How does a small helical protein grip a surface where oily and aromatic side chains lie among charged ones? It has to cover the nonpolar patches without leaving nearby charges unsatisfied. Here the target is a four helix bundle protein from Bacillaceae, and the binder is a 78-residue minibinder.

Target sequence: MQNKRLYLPDYHNLIVYQKAMDLVDLIKLLKVKLPSKEEQRLWKLVTSIPVRIAYGNSQFYENQKDYSLKMALNSARKVNELLLSISNERAIDQRIFQDLTGITIEICKILSRMINRETK

Starting binder: MESMIEQFKEALKEVKSDKDSKNNYRRVFFIAVELLFKLKKRAKKDDDDDDDNFEEREKEVEELLEIMQEEIPDLADD

Computed backbone of the complex, before any changes:
């Protein structure tokens, strides 16, 4: 197992952050040529997710945390929409596409639960 | 002195000079998060309010994301 826990203040948020980083990894493996604007949009959405998760996790106030997590969730939903659009218009390795959409959906589910679990 | 953007760019130079290429872009994300945490600590000097300070910090988050997105190599890079 790898020991990569240099900066982990809240352990239950780790799972969704790690999945967001796995999504970035898989996006870098996507070997489909995209128009520059579409590539920028996909990259912008994907890279914002882990940053928003980590930054939200550091917030002292719940409304600020929820805002940041909601931004990440919105980005993840848009990534899923963009992936579907790309797959409809371009040839993508189906295994990579399934991995990308699967991870994106998991990120959405976890973020939704974190936001809806509005706590005390 | 230096803005968060300049600090981020300097840290990116250190990452790119490190020949451990399999982790370089993941390190970019860790560095970005650490810089955001440092800014949050420094902004606590006045803590009054969250609303105005929060919007300013959100603008800084967006700026950092744009820099990160422009400085990381092309998605098609090996």
């Amino acid at each position: 197992m790898q020991n990569k826990r240099l900066y982990l203040p809240d352990y239950h948020n780790l799972i969704v952050y790690q999945k967001a980083m796995d999504l970035v990894d898989l996006i870098k493996l996507l070997k489909v040529k995209l128009p520059s604007k579409e590539e920028q949009r996909l990259w912008k959405l994907v890279t914002s997710i882990p940053v928003r998760i980590a930054y939200g996790n550091s917030q002292f106030y719940e409304n600020q945390k929820d805002y940041s997590l909601k931004m990440a969730l919105n980005s993840a939903r848009k990534v899923n929409e963009l992936l579907l659009s790309i797959s409809n218009e371009r040839a993508i390795d189906q295994r990579i596409f399934q991995d990308l959409t699967g991870i994106t959906i998991e990120i959405c589910k976890i973020l939704s639960r974190m936001i809806n679990r509005e706590t005390k | 002195m230096e803005s968060m953007i300049e600090q981020f760019k300097e840290a990116l130079k250190e990452v790119k000079s490190d020949k451990d290429s399999k982790n370089n872009y993941r390190r970019v994300f860790f560095i970005a998060v650490e810089l955001l945490f440092k800014l949050k600590k420094r902004a606590k000097k006045d803590d009054d309010d969250d609303d105005d300070n929060f919007e300013e910090r959100e603008k800084e988050v967006e700026e950092l994301l744009e820099i990160m997105q422009e400085e990381i190599p092309d998605l098609a890079d090996d």

All structures are predictions, and each effect comes from comparing modelled interfaces, with nothing measured. Every round mutates the parent sequence, meaning the best design so far.

## Round 1: position 7

What does Q to R at position 7 do? Computed binding stays about the same, and the parent sequence is kept. This position in the binder's helix 1 makes no lasting contact with the target as either residue, so the new charge has no evident partner.

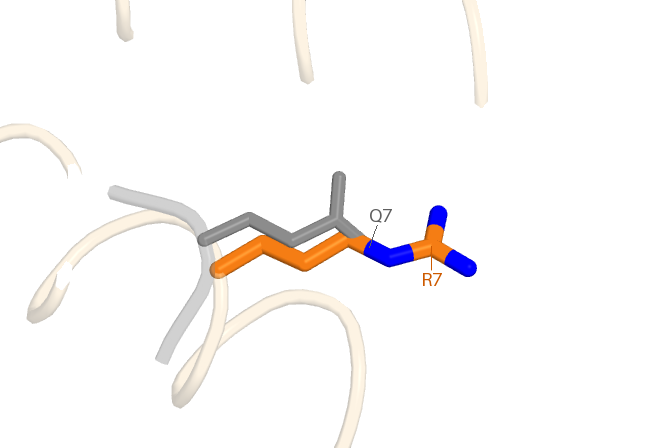
Q to R at position 7, with the old side chain gray and the new one orange; target residues, blue in these close-ups, are too distant to appear. The close-ups each come from a single predicted structure, whose polar contacts are dashed; the text counts only contacts that most of the models share.

## Round 2: position 33

What comes of V to I at position 33, in helix 2? The variant is predicted to bind more tightly and becomes the parent sequence. V33 rests against only the target's A54, while I33 also reaches Y11, Y17 and V51. The extra carbon probably fills spare nonpolar space, outweighing the loss of a salt bridge from binder R26 to target D22.

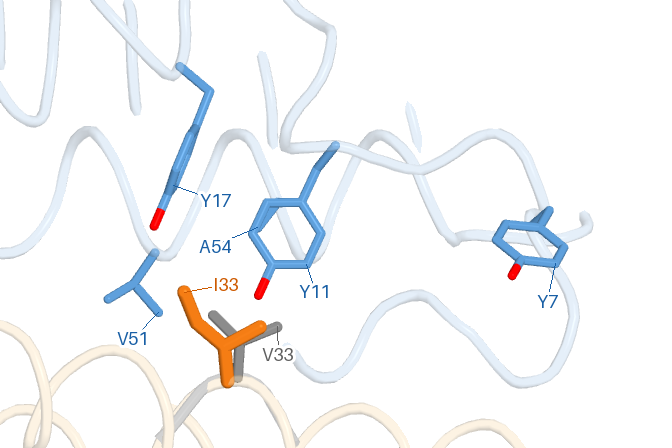
V to I at position 33, with target Y7, Y11, Y17, V51 and A54.

## Round 3: positions 54, 58, 65 and 77

How does the binder respond to F to A at position 54, E to L at 58, L to I at 65 and D to G at 77? The calculation strongly disfavors the set, which is dropped. No reliable placement on the target emerges. In the parent sequence's helix 3, F54 lies against target Q64 and Y67, E58 pairs with R52, and L65 covers S48 and V51; loop residue D77 only grazes K28. Losing both a ring and a salt bridge may be the cause, but no mutation is isolated.

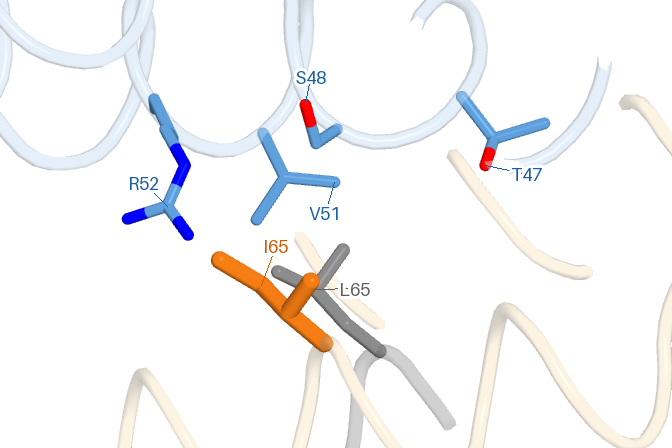
L to I at position 65, with target T47, S48, V51 and R52.

## Round 4: position 61

What about V to M at position 61, in helix 3? Computed binding goes down, so V stays. V61 touches the target's Y55, whereas M61 lies against V51 and R52. Binder R57 also loses its hydrogen bond to target Q64, although R26 regains D22. A short, branched side chain seems to suit this spot better than a long, flexible one.

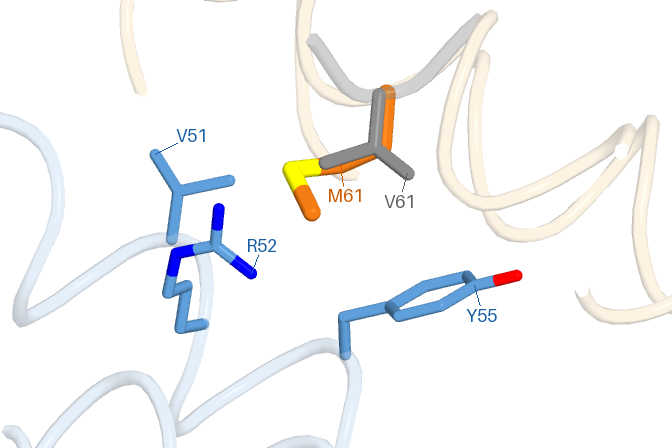
V to M at position 61, with target V51, R52 and Y55.

## Round 5: position 36

How does L to F at position 36 fare? This helix 2 variant is a poorer predicted binder and is discarded. The ring keeps leucine's contact with target Y55 and adds V51, so the contacts alone do not explain the decline.

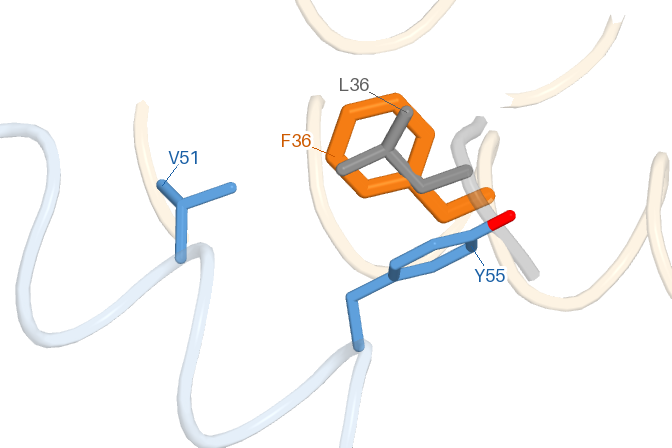
L to F at position 36, with target V51 and Y55.

## Round 6: positions 25, 26, 37 and 54

What follows from Y to I at position 25, R to S at 26, F to L at 37 and F to M at 54? The design is predicted to bind more weakly, and the parent sequence stands. In helix 2, I25 keeps target K28 but loses tyrosine's contact with V24 and its hydrogen bond to D25. S26 cannot form arginine's salt bridge to D25, and L37 only brushes Y11 and S58. M54 retains phenylalanine's partners. Leaving target D25 without either binder partner is a plausible cost, among several.

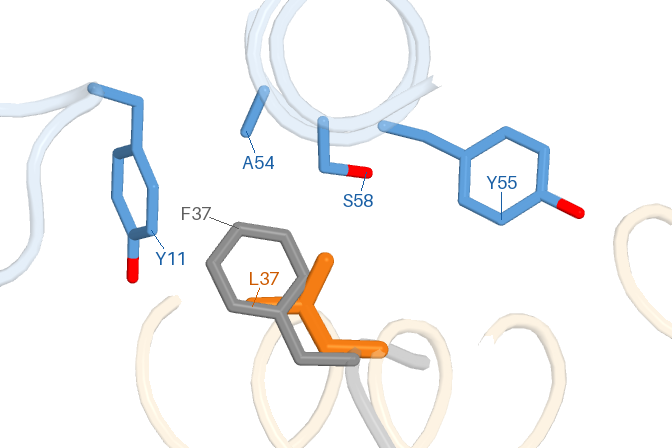
F to L at position 37, with target Y11, A54, Y55 and S58.

## Round 7: position 26

What happens with R to E at position 26? Computed binding falls sharply, and R is retained. The model finds no convincing complex. Binder R26 lies against target M21 and pairs with D25, close to D22, so a glutamate there would probably be repelled by both aspartates.

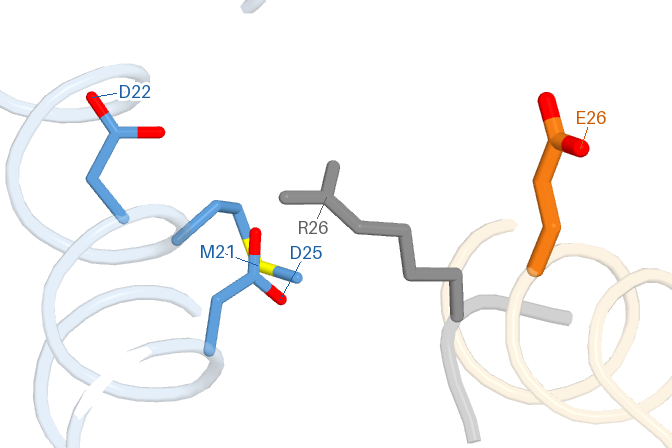
R to E at position 26, laid onto the parent sequence's pose, with target M21, D22 and D25.

## Round 8: position 69

What is the effect of Q to M at position 69, in helix 3? The calculation favors it, and it enters the parent sequence. Q69 hydrogen bonds to the target's T47 and the backbone of K44, while M69 nestles against Q40, W43 and K44. Binder E62 and E66 also engage target K44. The new packing and charge pairing apparently repay the lost hydrogen bonds.

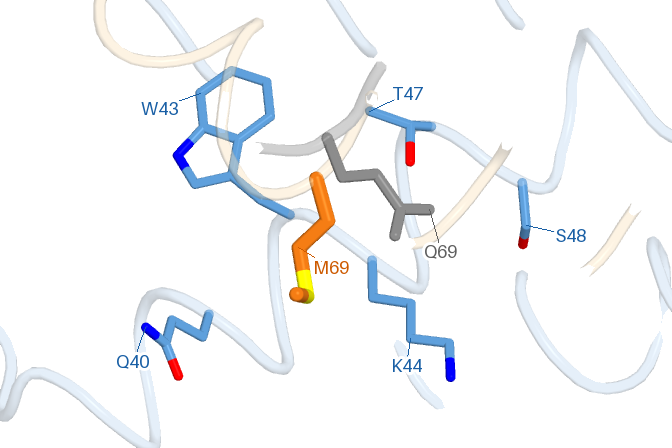
Q to M at position 69, with target Q40, W43, K44, T47 and S48.

## Round 9: positions 29 and 69

Where do F to I at position 29 and M to K at 69 lead? They give a better predicted binder, and both are carried forward. In helix 2, I29 keeps target M21, V24 and T47 but gives up P50 and V51, while its neighbor F30 gains M21. K69 keeps Q40 and K44 but leaves W43. Both mutated residues touch less, so the benefit may come from the surroundings resettling, and neither earns the credit alone.

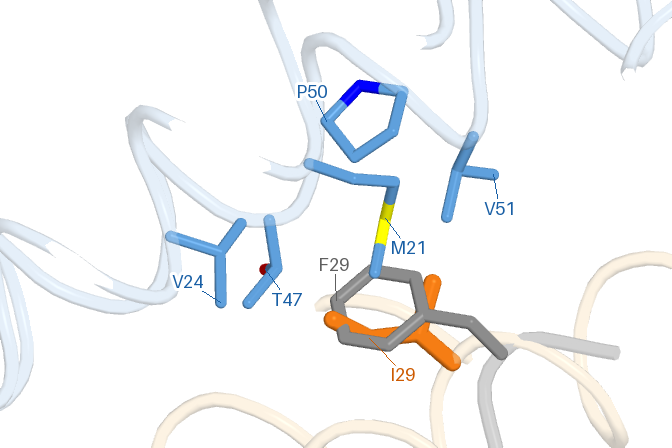
F to I at position 29, with target M21, V24, T47, P50 and V51.

## Round 10: positions 22, 40, 58 and 66

What results from K to E at position 22, K to L at 40, E to D at 58 and E to D at 66? Computed binding goes up, making this the new parent sequence. In helix 2, K40 touches target Q59 and F60, whereas L40 sits among Y55, S58 and F60, an aromatic setting that should suit leucine. D58 and D66 preserve the salt bridges to target R52 and K44, and loop position 22 still only skims K28. Binder D49 also gains target K4 and F60. The individual contributions cannot be separated.

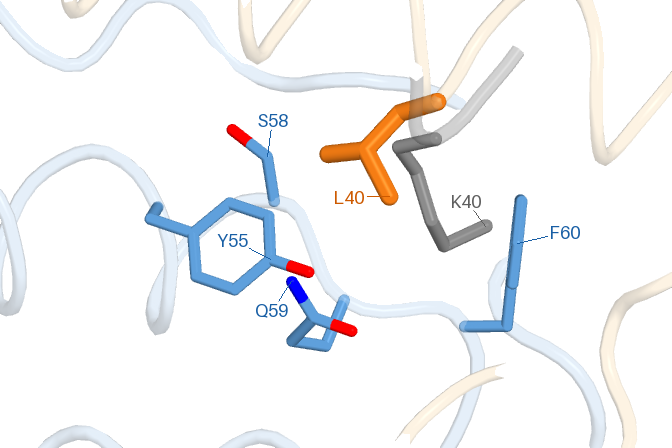
K to L at position 40, with target Y55, S58, Q59 and F60.

## Round 11: positions 37, 49, 58 and 78

What do F to L at position 37, D to L at 49, D to E at 58 and D to Q at 78 do together? The variant is predicted to bind far more weakly and is set aside. Its docking is too uncertain to read. In the parent sequence, F37 covers target Y11, A54 and S58, loop residue D49 bonds to K4 and Y61, D58 pairs with R52, and D78 grazes K28 from the tail. Earlier designs accommodate E58, so no culprit is obvious.

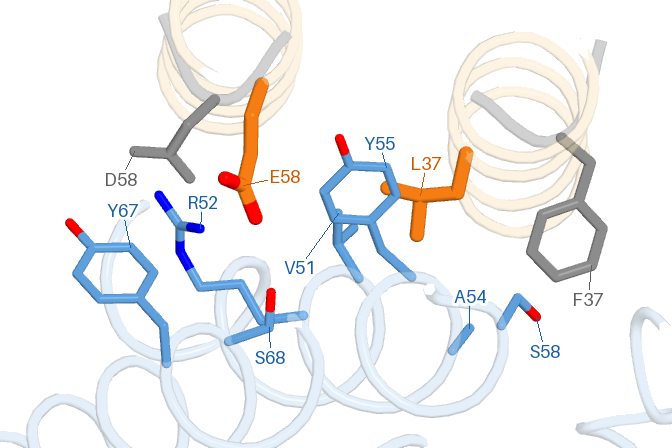
F to L at position 37 and D to E at 58, laid onto the parent sequence's pose, with target R52, A54, Y55, S58 and Y67.

## Round 12: positions 37 and 49

And F to L at position 37 with D to L at 49, on their own? The pair is favored by the calculation and joins the parent sequence. L37 keeps only target Y11. L49 gives up the K4 salt bridge and the Y61 hydrogen bond, but still lies against F60 and Y61 and keeps a backbone hydrogen bond to Q64. Those rings may prefer a nonpolar neighbor. The previous round's decline therefore depends on adding the mutation at 58, at 78, or both.

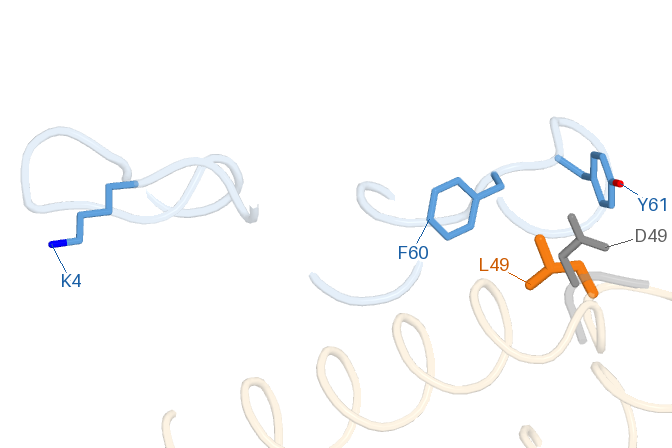
D to L at position 49, with target K4, F60 and Y61.

## Round 13: positions 37, 40, 51 and 62

How do L to K at position 37, L to H at 40, D to Y at 51 and E to F at 62 perform? The result is a much poorer predicted binder and is not kept. No dependable pose is found. The two leucines had covered target aromatics, while in helix 3, D51 had hydrogen bonded to N63 and Q64, and E62 had bridged K44 and R52. Putting polar groups on nonpolar patches and rings among polar partners could hurt at any of the four.

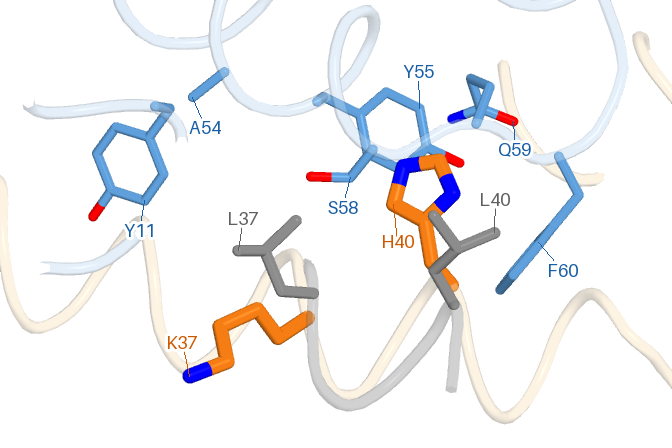
L to H at position 40 and L to K at 37, laid onto the parent sequence's pose, with target Y11, Y55, S58, Q59 and F60.

## Round 14: positions 34, 65, 70 and 78

What changes with E to K at position 34, L to I at 65, E to K at 70 and D to Q at 78? Computed binding barely moves, so the parent sequence remains. K34 loses a hydrogen bond to target Y11, Q78 loses a salt bridge to K28, and I65 trades V51 for R52. Position 70 hardly reaches Q40 either way. The lost polar contacts seem dispensable, unless opposing effects cancel.

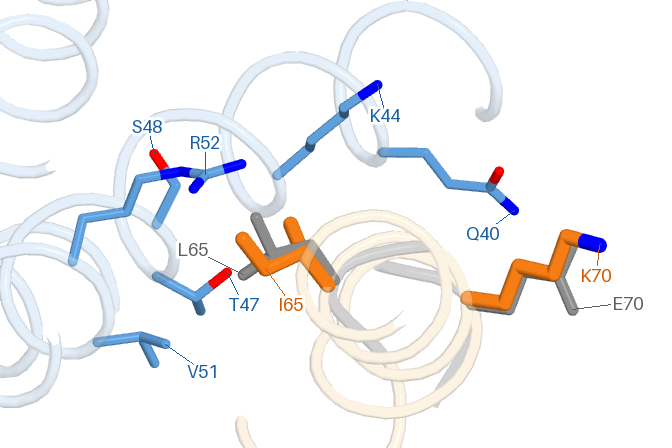
L to I at position 65 and E to K at 70, with target Q40, K44, S48, V51 and R52.

## Round 15: positions 33, 41, 54 and 65

What about I to A at position 33, K to R at 41, F to L at 54 and L to I at 65? Computed binding drops steeply, and the set is rejected. The binder shifts on the target. A33 keeps only Y11 of isoleucine's partners, L54 loses Q59, and binder L49 and D51 lose their hydrogen bonds to Q64. Position 41 makes no lasting contact and I65 was tolerated in the previous set, so suspicion falls on 33 and 54.

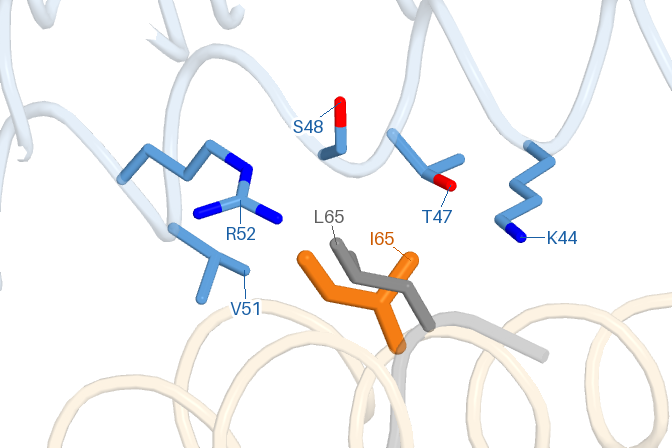
L to I at position 65, with target K44, T47, S48, V51 and R52.

## Round 16: position 66

Does D to N at position 66 matter? Predicted binding is essentially unchanged, and D stays. The salt bridge from this helix 3 residue to target K44 becomes a hydrogen bond, which appears to suffice, perhaps because binder E62 already offers that lysine a charge.

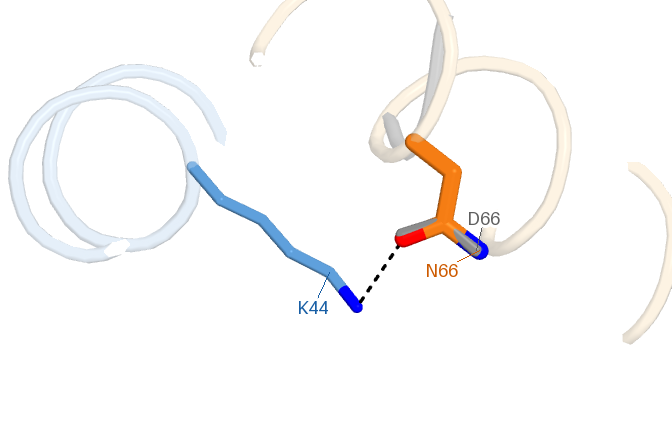
D to N at position 66, with target K44.

## Round 17: position 37

What does L to E at position 37 bring? The calculation has no clear preference, and L is kept. E37 still touches target Y11 and adds a hydrogen bond to S58, while binder E34 loses its own to Y11. The exchange may roughly balance.

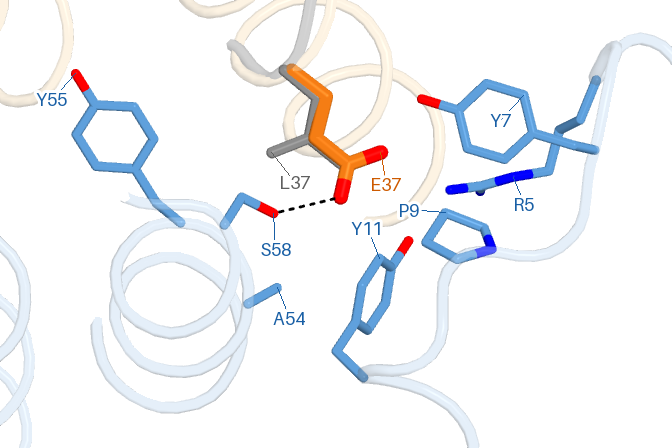
L to E at position 37, with target Y11, A54, Y55 and S58.

## What the target wants

The best design is the one from round 12, a far better predicted binder than the start, with a confidently modelled interface.

Final binder: MESMIEQFKEALKEVKSDKDSENNYRRVIFIAIELLLKLLKRAKKDDDLDDDNFEERDKEVEELLDIMKEEIPDLADD

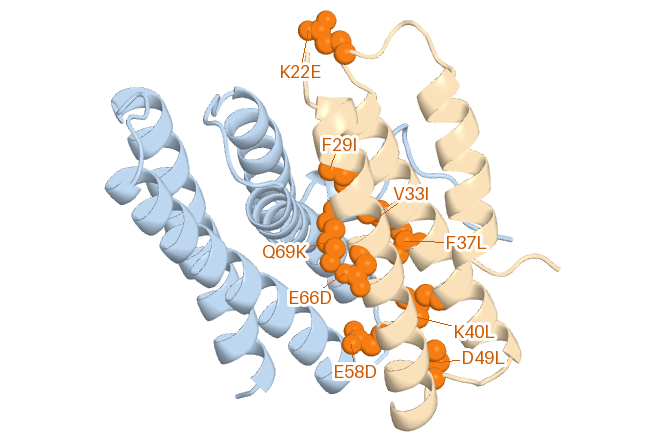
The final complex, with the target pale blue, the binder pale orange and side chains that differ from the start as orange spheres.

The predictions favor a nonpolar center built from the binder's helices 2 and 3. Single mutations support I at 33, among target Y11, Y17, V51 and A54, and L at 36 and V at 61, against Y55. Grouped mutations suggest I at 29, leucines at 40 and 49 beside target F60, and retaining F at 54 beside Y67.

Around that center, they favor matched polar groups, most clearly R at 26 facing target D25. The best design also keeps binder Y25 on D25, D51 on N63 and Q64, and acids at 58 and 62 on R52. At 69, M is preferred to Q, and K serves alongside I29. Binder positions 7, 37 and 66 tolerate the single substitutions tried.

The calculations argue against an acid at 26, extra bulk at 36 or 61, and combinations that shrink 33 and 54 or remove the acids facing target R52.